# Designing a Minibinder Against a DUF5666 Domain-Containing Protein

The target is a DUF5666 domain-containing protein from an Acidobacteria bacterium.

Target sequence: MKRLTANLLTILLLAGLSFALQETANAATFKGEIMDSPCAAMGSHDKGFGMTHTTTAKECTLACVSMMNGKFMLYDAAKKTAYELDDQEKAKGFAGEKVTISGTLNSKTTILKVAKIEASK

Starting binder: DLEILYEEKVYERETKNYEVEIYYIEAIDEDGKEKAYFEVEVEDKKTGLKTQFTMDPKDEKEFNEYRGKDGKRKKNLKKLVKFIDFFID

Every structure and every change in binding described here was computed by a model; none was measured at the bench.

## The fourth strand and the loop after it

The first mutant was M55A/D56E. In the starting design, the binder's Met55, on its fourth strand, lay against the target's Asn69. Next door, in the loop, Asp56 hydrogen-bonded to Asn69 through its own backbone and formed a salt bridge with the target's Lys71. Computed binding stayed about level, so the starting design remained the incumbent. Ala55 kept only a faint contact with Asn69, while Glu56 preserved both the backbone hydrogen bond and the salt bridge, and the binder's Tyr66 picked up a hydrogen bond to Asn69. Glu carries the same negative charge as Asp, which probably explains why Lys71 kept its partner, even with the target's acidic Glu84 close by.

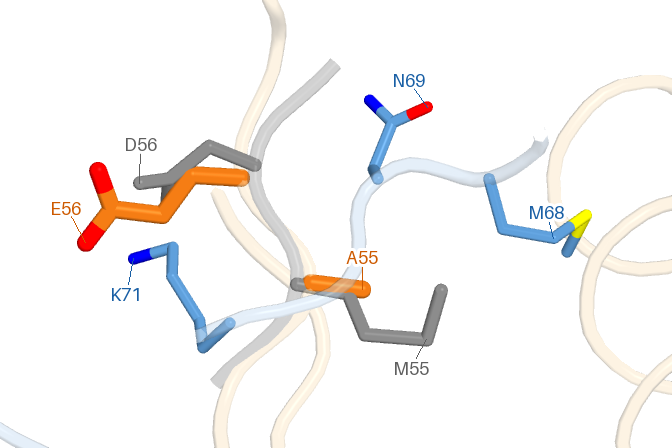
M55A/D56E beside the target's Met68, Asn69 and Lys71, with the old side chains in gray, the new ones in orange and the target's residues in blue. The close-ups each come from a single predicted structure, whose polar contacts are dashed; the text follows the consensus of the predictions, so the two can differ.

Next came F53E/K58E, again on the starting design. Phe53, in the middle of the same strand, packed against the target's Ser37 and Met73; Lys58, in the loop, rested on Asn69. The modelled interaction got far weaker, and the model could no longer place the two proteins together with any confidence, so there are no new contacts to read. A likely reason is that Glu53 put a charge where an aromatic ring had met the greasy side chain of Met73, though the substitution at 58 was made at the same time.

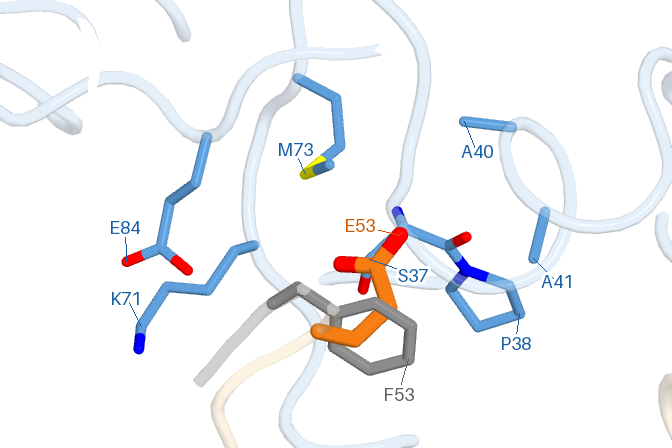
F53E laid onto the earlier design's pose, with the target's Ser37, Met73 and neighboring residues.

The third mutant, T54D/D56Q, changed two neighbors of the Lys71 site. Thr54 hydrogen-bonded to the target's Lys71 and Glu84 through both its side chain and its backbone, and also packed against Glu84. Asp56 was still making its salt bridge with Lys71. This pair was predicted to impair binding severely, and again no trustworthy arrangement of the complex emerged. Gln56 is neutral and cannot form that salt bridge, which may be part of the story, but the two substitutions cannot be separated.

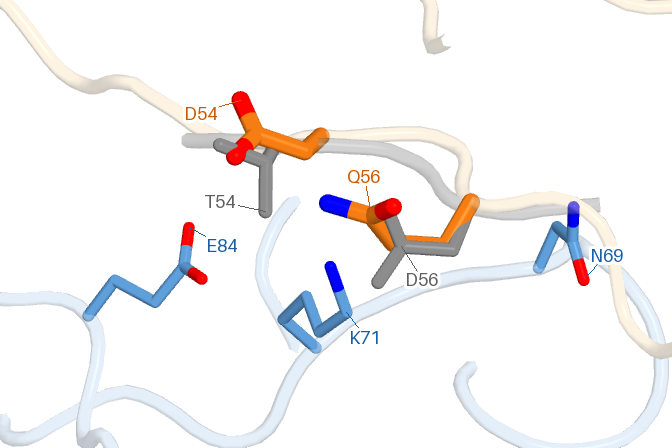
T54D/D56Q laid onto the earlier design's pose, with the target's Asn69, Lys71 and Glu84.

## Between the loop and the last helix

D56V/F87W joined the loop to the binder's final helix. There, Phe87 had the broadest contact of any binder residue, touching the target's Pro38, Cys39, Met42, Lys47, Gly48 and Met68. Computed binding dropped sharply, and the predicted placement of the complex became unreliable. Val56, like Gln56 before it, has no charge to offer Lys71. Trp87 is also bulkier than Phe, so the blame cannot be assigned to one position.

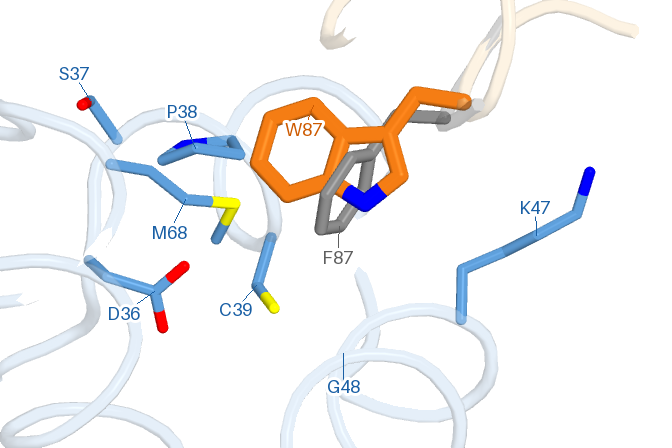
F87W laid onto the earlier design's pose, with the target's Pro38, Cys39, Lys47, Gly48, Met68 and nearby residues.

The next mutant was T51E/E62Q. Thr51, on the fourth strand, packed against the target's Ala41, while Glu62, on the binder's first helix, only grazed Asn69. The modelled interaction weakened greatly, once more without a dependable pose. Glu is larger than Thr as well as charged, and a small side chain may be what suits the space beside Ala41.

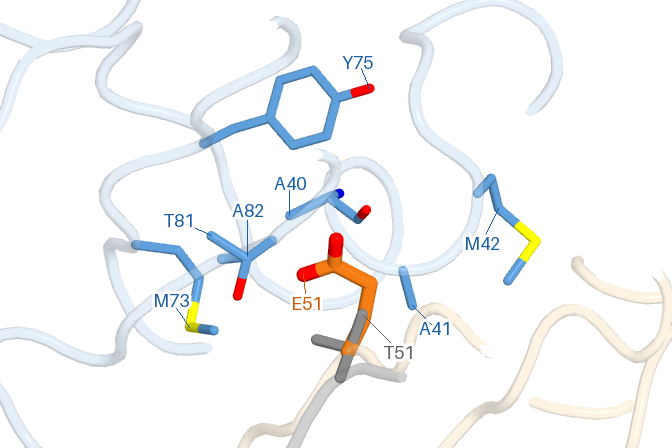
T51E laid onto the earlier design's pose, with the target's Ala40, Ala41, Met42, Met73 and surrounding strand residues.

M55A/F83A brought back the Ala at 55, this time with a change on the last helix. Met55 lay on Asn69, as before, and Phe83 packed against the target's Met51 and Met68. This mutant was predicted to improve binding, and it became the new incumbent, carrying both substitutions forward. Ala83 kept its contact with Met68 but lost Met51, and Ala55 sat only loosely near Asn69 and Lys71. On paper that is less contact, so the contacts do not explain the gain.

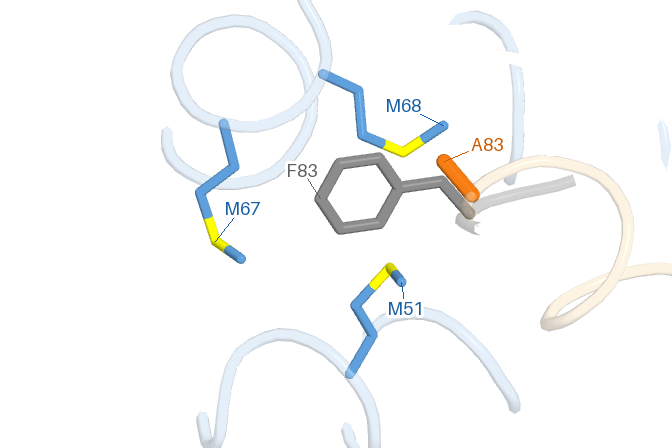
F83A beside the target's Met51, Met67 and Met68.

## The face of the last helix

On that new background came I84L/F86Y. Ile84 had no steady contact with the target, whereas Phe86 packed against Lys47 and Met51. Computed binding barely moved, and the incumbent stayed. Tyr86 held the same packing and added side-chain hydrogen bonds to the target's backbone at Lys47 and Met51; elsewhere, the binder's Leu49 lost its contact with Ala41. Tyr keeps the aromatic ring of Phe, which probably explains why the packing survived.

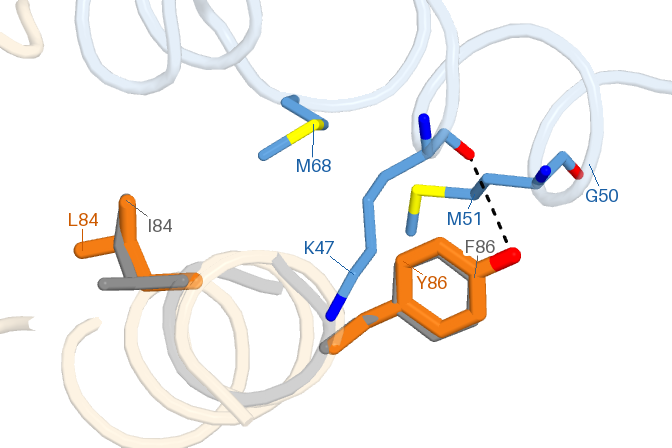
I84L/F86Y beside the target's Lys47, Gly50, Met51 and Met68.

L2R/F87M followed. Leu2, near the start of the binder, touched nothing steadily. Phe87 in the incumbent covered Pro38, Cys39, Met42, Lys47, Gly48, Met51 and Met68. The modelled interaction got weaker, and the incumbent was kept. Met87 held every one of those contacts except Gly48, but the whole pose shifted: Thr51 gained a side-chain hydrogen bond to the backbone of Ala41, Phe53 reached Pro38 and Ala41, Val42 and Leu49 let go of Ala41, and Leu49 also left Lys80. Met is greasy but lacks the flat ring of Phe, which may have cost it a good fit here.

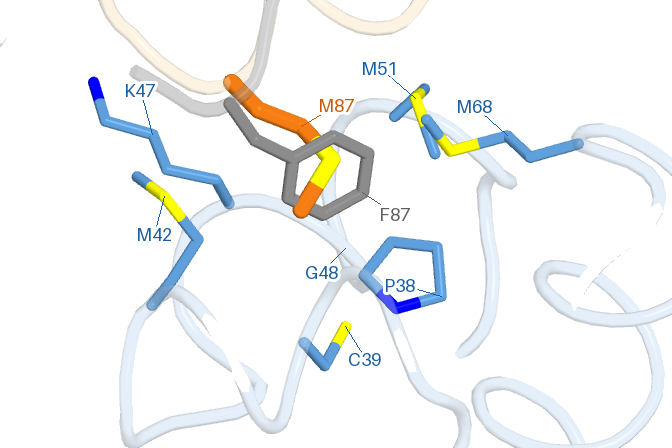
F87M beside the target's Pro38, Cys39, Met42, Lys47, Gly48, Met51 and Met68.

## The fourth strand, nearer its start

L49M/Q52R returned to the strand. Leu49 packed against the target's Ala41, Lys80 and Thr81, and Gln52 used its side chain to hydrogen-bond to the backbone of Thr109. Computed binding went up, and both substitutions joined M55A and F83A in a new incumbent. Met49 gave up Ala41 but now packed against Tyr75, Lys80, Thr81 and Ala82. Arg52 lost the hydrogen bond and lay only loosely near Met73, Glu84, Lys108, Thr109 and Thr110. Met's long, greasy side chain may suit this stretch, though Arg52 could have contributed too.

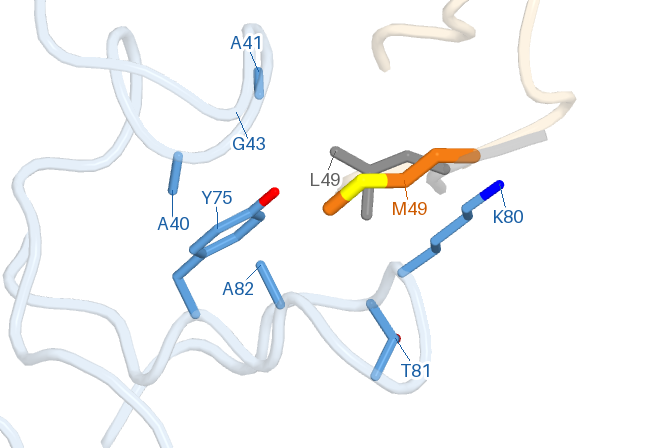
L49M beside the target's Ala41, Tyr75, Lys80, Thr81, Ala82 and nearby residues.

## The first helix and its neighbors on the strand

E62R/Y66D changed two residues on the binder's first helix, each of which hydrogen-bonded to the target's Asn69 in the incumbent. The pair was predicted to impair binding, so the incumbent stood. Neither Arg62 nor Asp66 kept a steady contact with the target, and Phe87 lost its contact with Met51. Losing both hydrogen bonds to Asn69 is the plainest candidate for the cause.

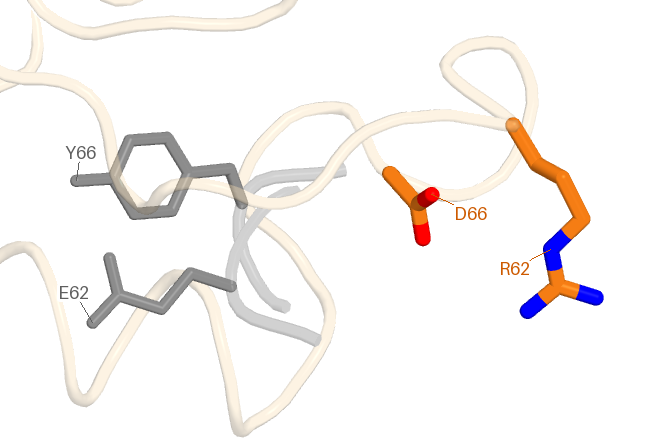
E62R/Y66D with the old binder laid onto the new pose, where no target residue is close enough to be drawn.

F53N/D56T revisited two familiar positions. Phe53 still packed against Ser37 and Met73, and Asp56 still held Asn69 with its backbone and Lys71 with its charge. Computed binding collapsed, and so did confidence in the pose. Asn is polar where Phe was greasy and Thr is neutral where Asp was charged, so either loss could have contributed.

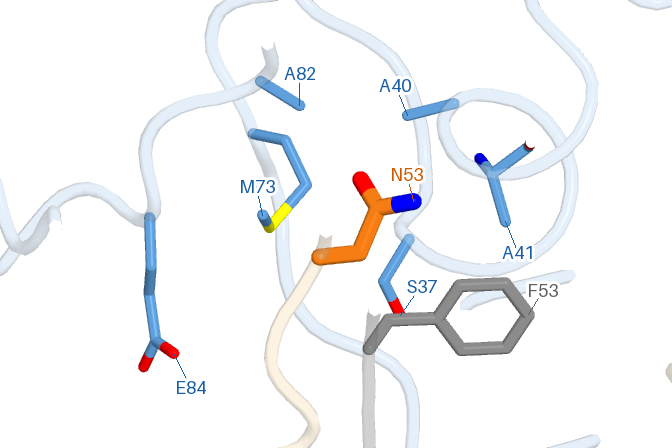
F53N beside the target's Ser37, Ala40, Ala41, Met73, Ala82 and Glu84.

T51L/Y66N paired the strand with the first helix. Thr51 packed against Ala41, and Tyr66 hydrogen-bonded to Asn69. The modelled interaction became much weaker. Yet Leu51 touched more of the target than Thr had: Ala40, Ala41, Met73 and Ala82. Against that, Asn66 made no steady contact, Met49 lost Ala82, and Glu62 lost its hydrogen bond to Asn69. Leu, like the Glu tried here earlier, is larger than Thr, so size may be the trouble at 51, though Tyr66 was lost as well.

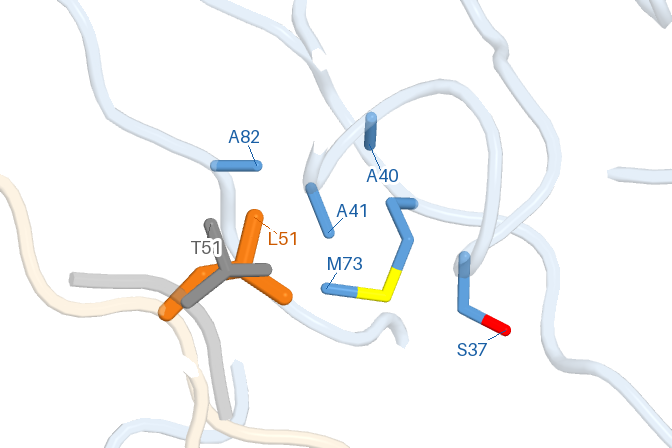
T51L beside the target's Ser37, Ala40, Ala41, Met73 and Ala82.

T54Q/A83F came next. Thr54 hydrogen-bonded to Lys71 and Glu84 with its side chain, and to Glu84 with its backbone as well, while Ala83 packed against Met68. This, too, was predicted to impair binding severely. Gln54 merely hovered near Asn69, Lys71 and Glu84, its hydrogen bonds gone, while Phe83 regained the Met51 and Met68 contacts seen in the starting design. The lost hydrogen bonds at 54 are a reasonable suspect, but the pair was not split.

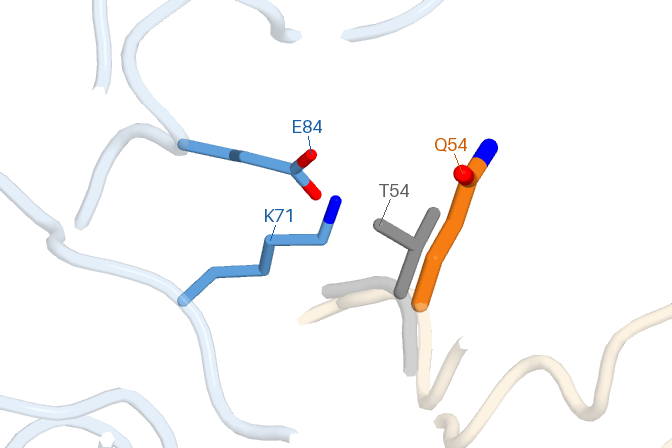
T54Q beside the target's Lys71 and Glu84.

R52A/I88L tested the recently acquired Arg52, which lay loosely near Met73, Glu84, Lys108, Thr109 and Thr110, together with Ile88 on the last helix, which brushed Met42. The modelled interaction weakened, and the incumbent remained. Ala52 stayed near only Met73, Glu84 and Thr110, and Leu88 now brushed Lys47. Glu62 lost its hydrogen bond to Asn69, Phe86 its contact with Lys47, and Phe87 its contact with Cys39. Ala has no charge to offer the acidic Glu84, which may matter, but the changes were spread widely.

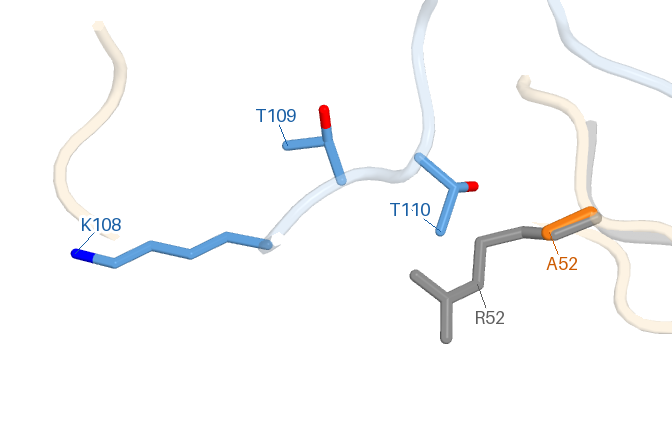
R52A beside the target's Lys108, Thr109 and Thr110.

## Away from the main contacts

D31N/K78R altered a loop residue and a residue on the last helix, neither with a steady contact to the target. Computed binding was essentially unchanged, and the incumbent stayed. Neither new residue touched the target, though Glu62 lost its hydrogen bond to Asn69. Residues this far from the target would be expected to have little direct effect.

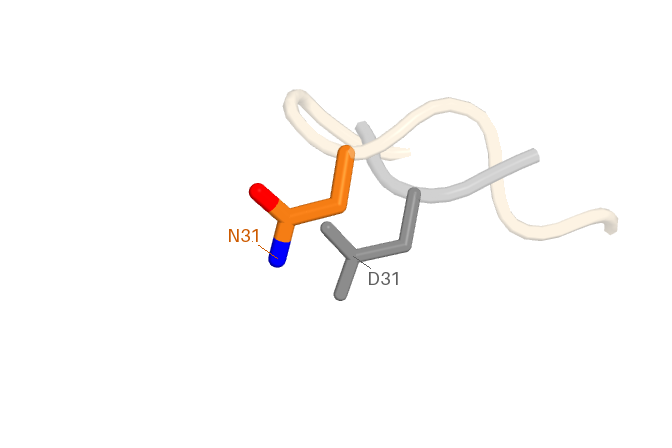
D31N, where no target residue is close enough to be drawn.

K50L/D70P was similar at the outset: Lys50, on the fourth strand, and Asp70, in a loop, both lacked steady contact. Predicted binding again stayed roughly where it was, and the incumbent was kept. Leu50 did find the target's Asn7, Pro70 touched nothing, and Glu62 again lost its hydrogen bond. A greasy side chain against a polar Asn probably offers little.

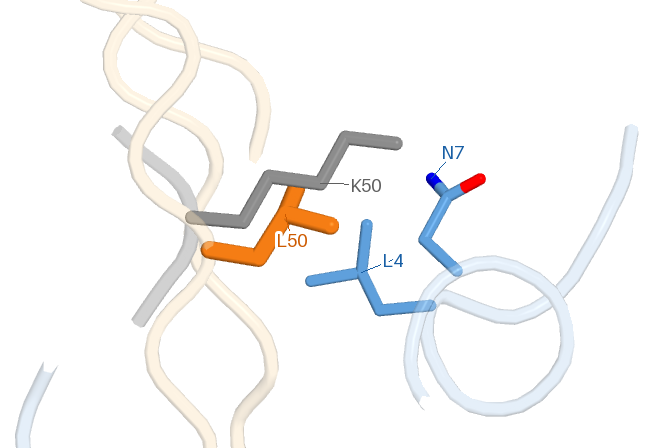
K50L beside the target's Leu4 and Asn7.

## The complex as a whole

The best design was therefore the one carrying L49M, Q52R, M55A and F83A, and its predicted binding was far stronger than that of the starting design.

Final binder: DLEILYEEKVYERETKNYEVEIYYIEAIDEDGKEKAYFEVEVEDKKTGMKTRFTADPKDEKEFNEYRGKDGKRKKNLKKLVKAIDFFID

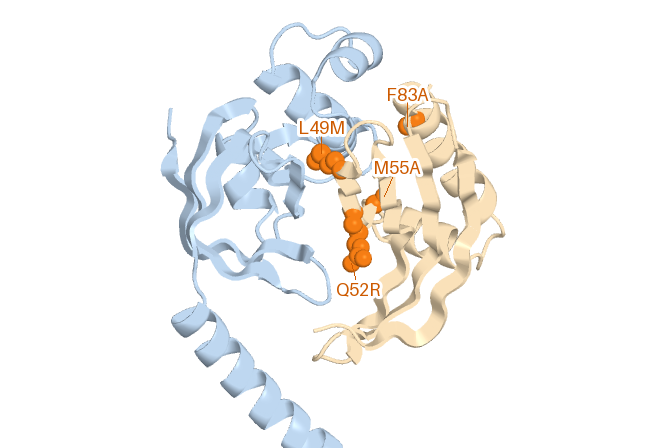
The whole final complex, with the target in pale blue, the binder in pale orange and the side chains that differ from the start as orange spheres.

## What this target wants from a binder

The predictions favor a greasy, aromatic anchor on the last helix. Phe87 spans the target from Pro38 to Met68, and both Trp and Met there came with weaker binding, each alongside another change. At 86, Phe and Tyr served about equally well. Position 83 seems content with a small Ala, although that gain arrived together with Ala55.

On the fourth strand, the predictions favor Phe53 against Ser37 and Met73, where polar or charged replacements coincided with collapse. They favor a small Thr51 beside Ala41, and Thr54 with its hydrogen bonds to Lys71 and Glu84. Met49 looks well suited to the patch around Tyr75 and Ala82, with Arg52 as a possible helper.

In the loop, position 56 appears to need a negative charge for Lys71. Glu was tolerated, while every mutant with a neutral residue there fell sharply, always with a partner substitution. On the first helix, Tyr66 seems worth keeping for Asn69; the hydrogen bond from Glu62 looks less critical, since it vanished twice with no real change in predicted binding.

What to avoid, then, is charge or polarity in place of Phe53, extra bulk at 51, and a neutral side chain at 56. Extra contact is not a safe guide by itself: Leu51 gained contacts in a mutant that fared far worse, and Ala83 gave one up in a mutant that fared better.